Substitutions in a helical minibinder directed at the UPF0201 protein BA066_04495

The target was the UPF0201 protein BA066_04495 from the TACK group: MRGKCGRHAQGLLPEDGSPTTTGGDRGILGEEVPGLGLDNRLSLRVVLEAEVYPTEDERRVMQAMKTIVPFSEEVDDVEVLEGPVKLIRVRKEGHDSLSKLRSSLRNNRVLDTARSLLLSKRGEIRPLRFHKQAAMVGRINLVDDEEFSPMGAIVLRIEYEGDPTILADWLAPKTERGRPVGEATLQDLLRGRREVSNI

The starting design was a minibinder of 86 residues: DEELRRAIRERERIIHALGAVMKGYADILKYALAQVDKLRASGGSPELIRFYEIVAEDAKNSLHAVLDIVEALFRQIMALERELAS

The site on the target combined loop residues, notably Y53, P54, T55, P84, V85, H131, R139, P150 and M151, with helical residues including R60, Q133, A134, M136 and V137. The binder laid two helices across this surface. All structures and binding effects described here were computed, and none was measured. Each variant was made from the best design so far, termed the incumbent, and compared with it; a mutation was carried forward only when its variant became the incumbent.

The first mutation, L63K, replaced a helix 2 leucine that rested against target T55 and M151. Its evaluation predicted far poorer binding. The lysine kept only the contact with M151, and binder A26 parted from target Y53. A flexible, charged side chain was probably costly to shield from water at this spot.

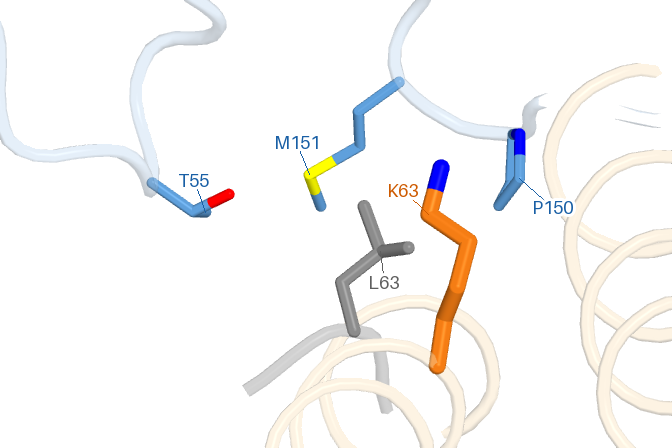
L63K beside target T55, P150 and M151, with the old side chain in gray, the new one in orange and target residues in blue. These views use one predicted model apiece and draw its polar contacts as dashes; only those that persist from model to model count as bonds in the text.

In helix 1, L29Y altered a leucine in contact with target P54. Against the target, it made for a binder of about the same predicted strength. The tyrosine reached both P54 and T55, and binder H64 gained a hydrogen bond to the T55 backbone, while binder K23 left target E147. These changes may have offset one another.

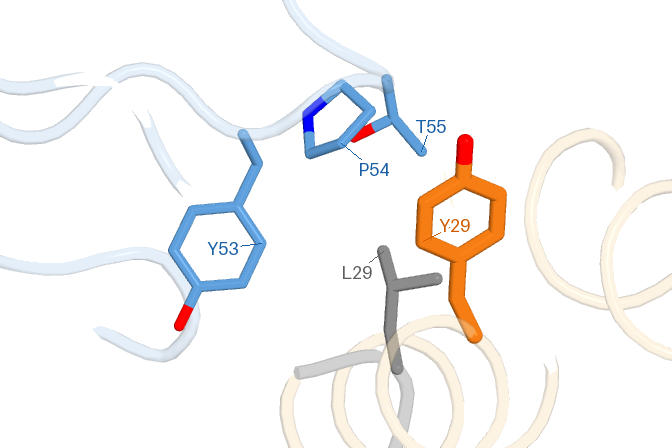
L29Y with target Y53, P54 and T55.

The neighbouring mutation K30L removed a lysine that formed a salt bridge with target E51 and lay against V85. The prediction was that binding improved, and this variant became the incumbent. The leucine met target Y53, P54 and V85, a largely nonpolar patch that apparently rewarded packing more than the ion pair. Elsewhere, binder H64 gained a hydrogen bond to the target T55 backbone, while binder H16 and K23 lost target F148 and E147, respectively.

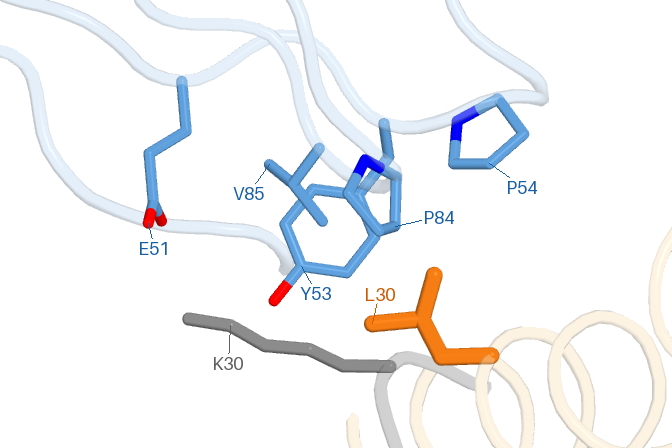
K30L among target E51, Y53, P54, P84 and V85.

L30Y then exchanged that leucine, seated on target Y53, P54 and V85, for tyrosine. The prediction pointed to poorer binding. The ring retained Y53 and P54 but not V85; binder A26 and L33 also lost packing contacts, and binder E12 its salt bridge to target R139. The larger side chain seemed to disturb the surrounding fit.

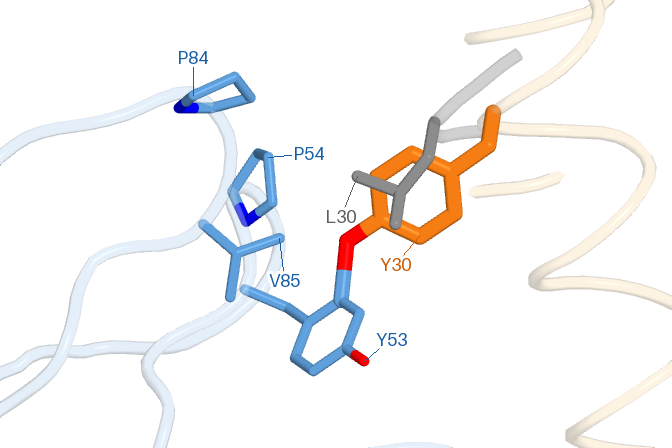
L30Y with target Y53, P54, P84 and V85.

On helix 2, F74D replaced a phenylalanine lying across target H131, Q133, A134 and V137. The result was a far worse predicted binder. The variant could not be placed reliably on the target, so its contacts were unknown. A short carboxylate would presumably be a poor substitute for the broad nonpolar face of the ring.

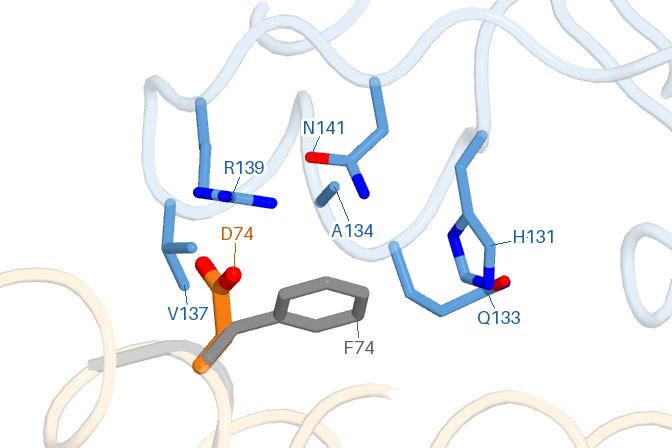
F74D laid onto the incumbent's pose, with target H131, Q133, A134 and V137.

E71V, a turn away, changed a glutamate that paired with target R60 and touched V137. In the model, binding deteriorated sharply. No dependable arrangement of the complex emerged. Loss of the salt bridge was a plausible cause, although valine is also shorter and less suited to a helix.

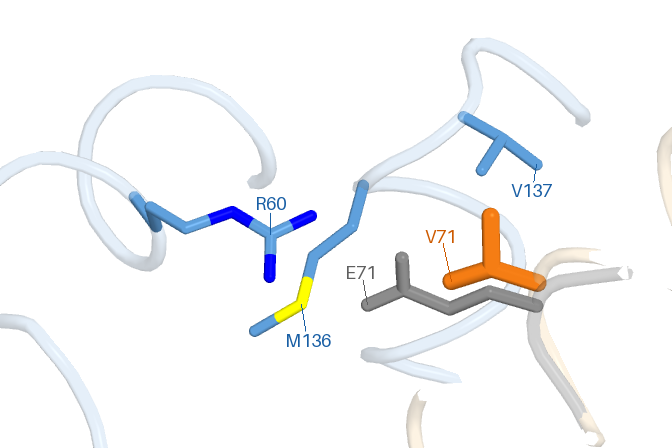
E71V superimposed on the incumbent's pose, near target R60, M136 and V137.

L30F placed phenylalanine where the incumbent's leucine contacted target Y53, P54 and V85. Assessment of this variant predicted weaker binding. Only the V85 contact remained. Since tyrosine had also fared worse, the difficulty probably lay in the bulk and flatness of an aromatic ring, with or without a hydroxyl.

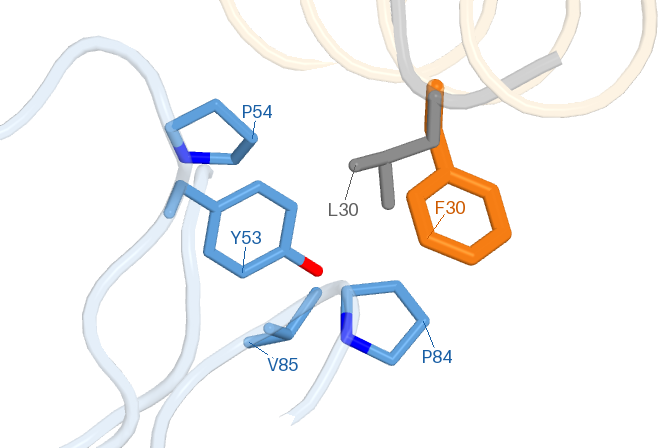
L30F with target Y53, P54, P84 and V85.

K23M altered a helix 1 lysine that, in the incumbent, leaned on target F148. It made for a much poorer binder in the prediction. The modelled placement was too uncertain for new contacts to be assigned. Methionine preserves much of lysine's length, so the charged tip may have mattered, but the earlier packing contact did not explain so large an effect.

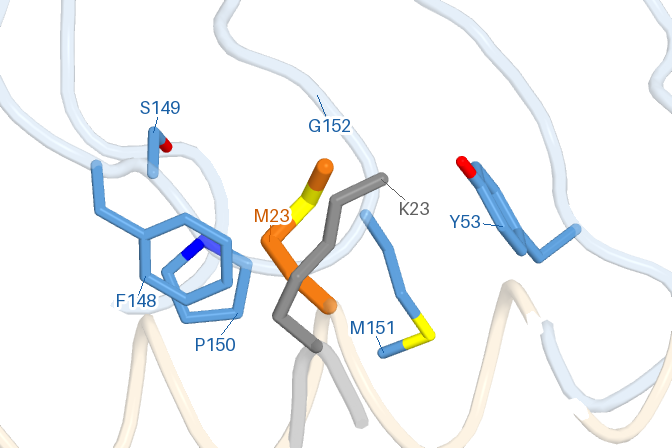
K23M laid onto the incumbent's pose, with target Y53, F148, P150 and M151.

A20F enlarged a helix 1 alanine that had no consistent contact with the target. Computed binding held steady. The phenylalanine only grazed target F148, and probably buried too little surface to matter.

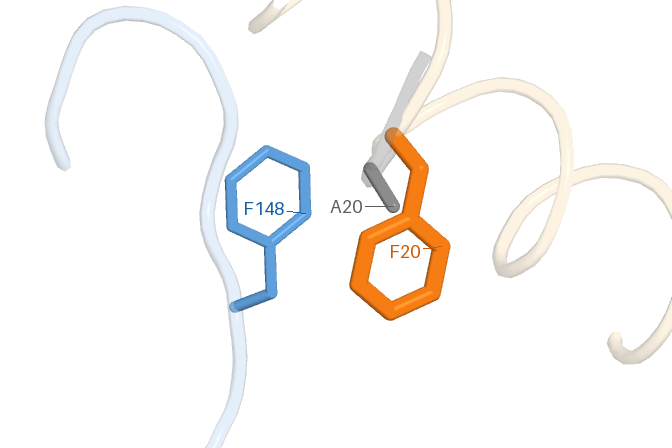
A20F and target F148.

L63H introduced histidine in place of the leucine against target T55 and M151. The evaluation predicted better binding, and the mutation joined K30L in the incumbent. The histidine kept both packing contacts and added a hydrogen bond to T55, a combination that lysine had not achieved and that likely accounted for the gain. Binder M22 also moved from target P150 to Q133 and M151, and binder H16 regained target F148, whereas binder E12 and M78 lost target R139 and V137, respectively.

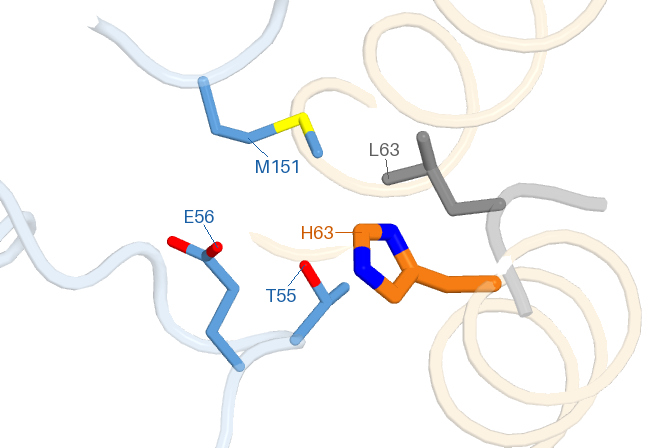
L63H beside target T55, E56 and M151.

Near the end of helix 2, E81D shortened a glutamate that formed a salt bridge with target R139. This gave an essentially unchanged predicted binder. The aspartate made the same bridge, suggesting that the long arginine could accommodate either acid.

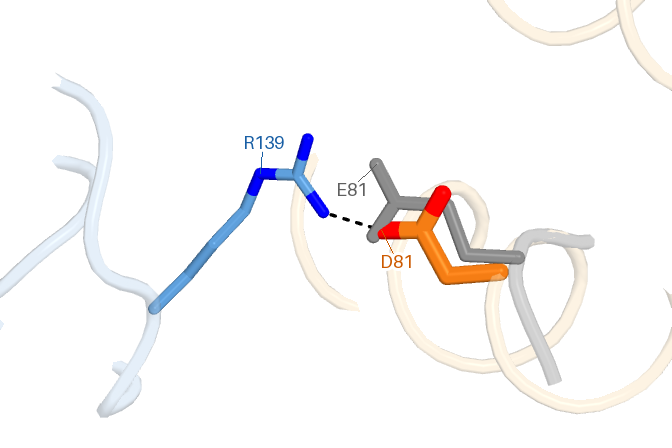
E81D and target R139.

L30I substituted an isomer for the leucine, which by then touched target Y53, P54, P84 and V85. Computed binding stayed about level, and leucine was retained. The isoleucine contacted only Y53 and P54. An aliphatic side chain of this size thus appeared sufficient, even with a different branch point.

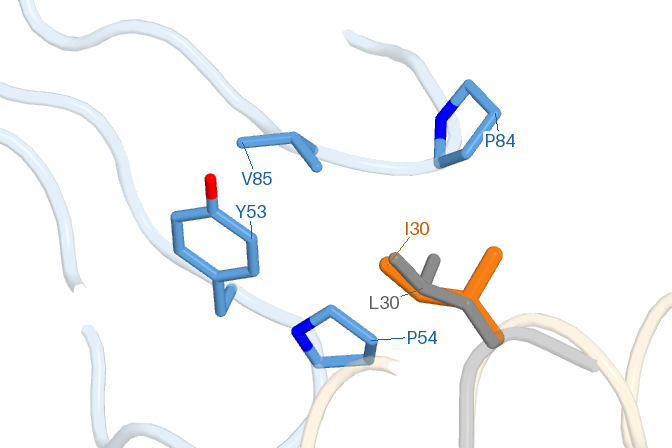
L30I among target Y53, P54, P84 and V85.

L67D put an acid in place of a helix 2 leucine that lay against target Q133 and M136. Modelling indicated poorer binding. The aspartate formed a salt bridge with target R60 but gave up both of the leucine's contacts, while binder V70 came against target Q133. The new ion pair apparently did not repay the lost packing and the cost of partly burying a charge.

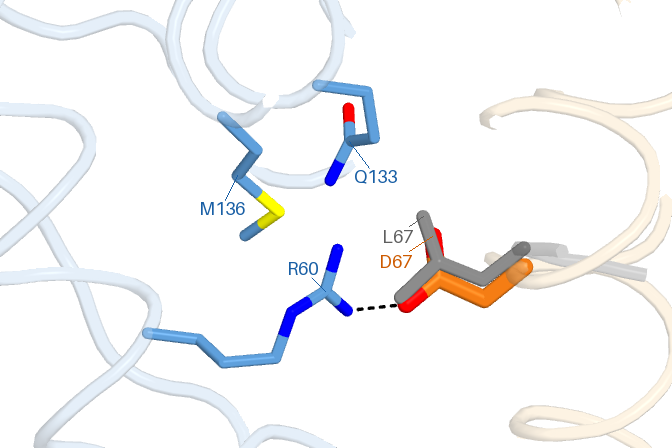
L67D with target R60, Q133 and M136.

Y25F removed the hydroxyl from a helix 1 tyrosine that only brushed target T55. The resulting binder was predicted to be about as strong as the incumbent. Phenylalanine made the same marginal contact, so the hydroxyl seemed to contribute little.

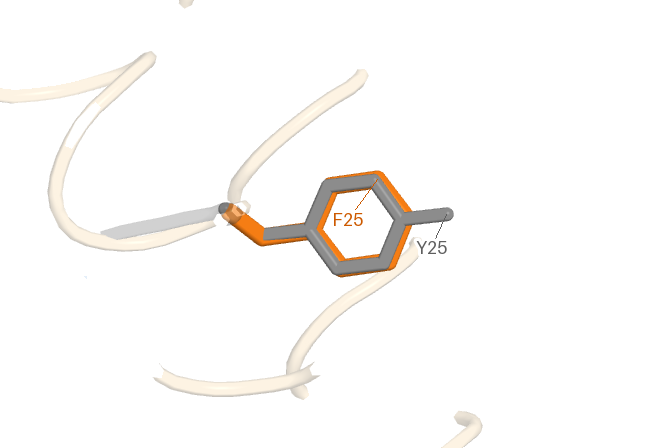
Y25F, with no target residue near enough to be drawn.

A26I enlarged the adjacent alanine, which sat against target Y53. Here predicted binding deteriorated greatly. The isoleucine touched Y53 and M151, and binder K60, V70 and M78 gained contacts along helix 2. In helix 1, however, M22, K23 and L30 lost target Q133, Y53 and P84, respectively. The branched side chain may have acted as a wedge where that helix needed to approach closely.

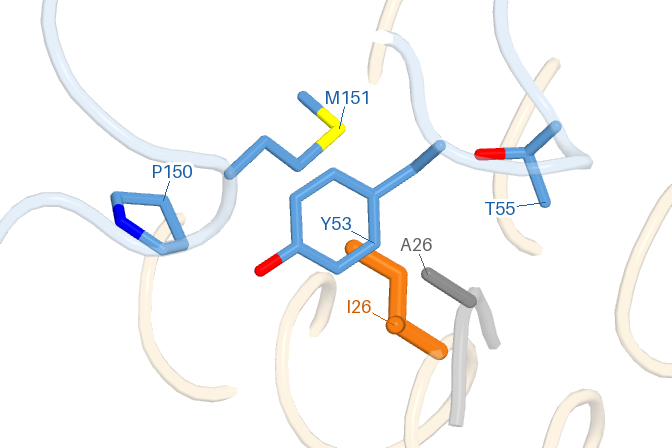
A26I among target Y53, T55, P150 and M151.

L29A trimmed a leucine that contacted target P54 and T55 in the incumbent. The calculation predicted stronger binding, and the mutation was carried forward with K30L and L63H. The alanine still touched P54, binder K60 came against target T55, and binder H16 left target F148. A small residue may have let the binder settle better against this loop, although the neutral result with tyrosine argued against a simple penalty on size.

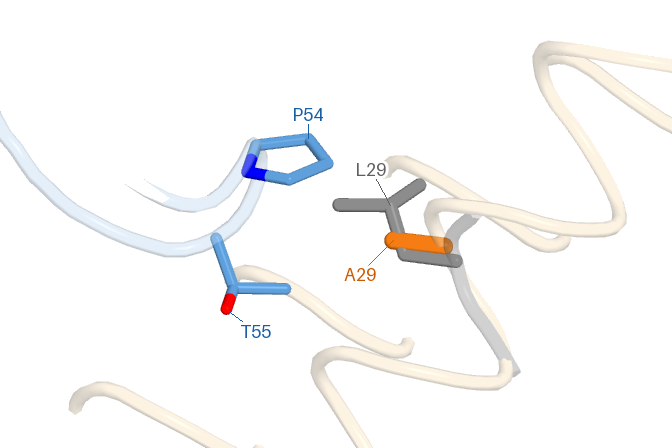
L29A beside target P54 and T55.

D68A removed a helix 2 aspartate that lacked any persistent target contact. It made for a binder of similar computed affinity. The alanine was likewise unengaged, consistent with a position outside the working interface.

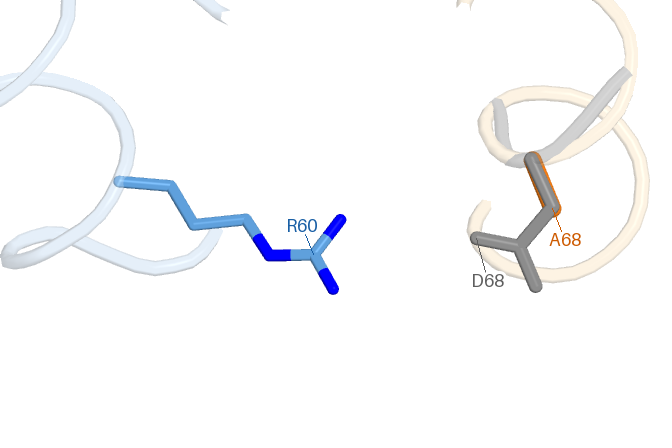
D68A and target R60.

Y25S replaced the tyrosine at the fringe of target T55 with serine. The predicted outcome was that binding held steady, and tyrosine was kept. The serine also made only glancing contact with T55, implying that the ring, like its hydroxyl, mattered little to the interface.

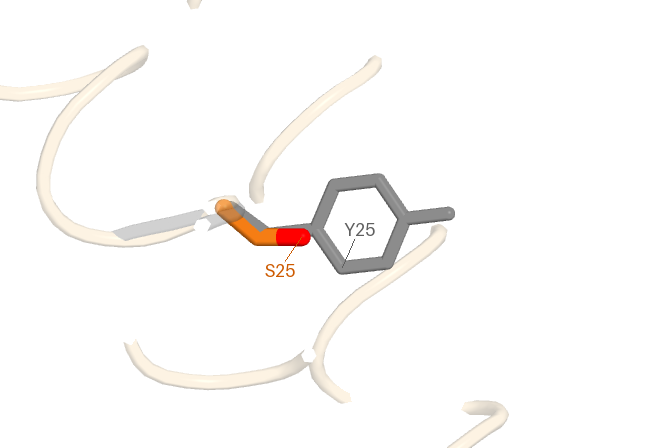
Y25S, with no target residue within drawing distance.

The best design overall carried L29A, K30L and L63H, and was predicted to bind far better than the starting design, with a confidently modelled interface. Its sequence was: DEELRRAIRERERIIHALGAVMKGYADIALYALAQVDKLRASGGSPELIRFYEIVAEDAKNSHHAVLDIVEALFRQIMALERELAS

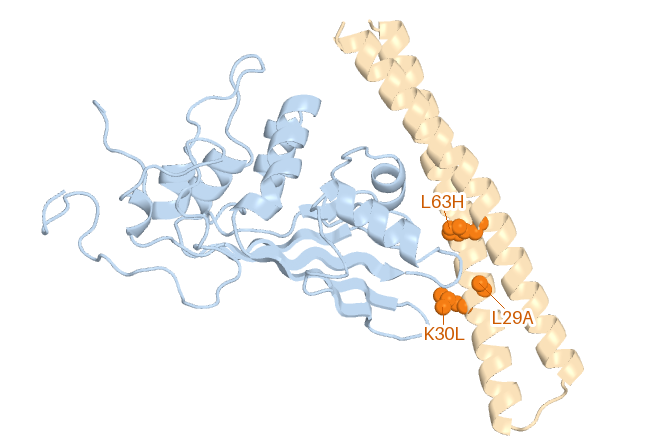
The whole final complex, with the target in pale blue, the binder in pale orange and the side chains that differ from the start as orange spheres.

Taken together, the predictions favored a close, nonpolar fit between binder helix 1 and the target loops bearing Y53, P54, P84 and V85. Alanine was preferred at binder positions 26 and 29, and leucine or isoleucine at 30. Lysine was better than methionine at 23, where it finally lay against target Y53, P150 and M151. On helix 2, the predictions favored histidine at 63 to pack against and hydrogen bond with target T55, leucine at 67 against target Q133 and M136, glutamate at 71 opposite target R60, and phenylalanine at 74 across target H131, Q133, A134 and V137. Either acid served at binder position 81, and positions 20, 25 and 68 tolerated the substitutions tried. The changes to avoid, on these computed results, were branched bulk at 26, an aromatic ring or lysine at 30, lysine at 63, aspartate in place of the nonpolar residues at 67 and 74, and nonpolar replacements for binder K23 and E71.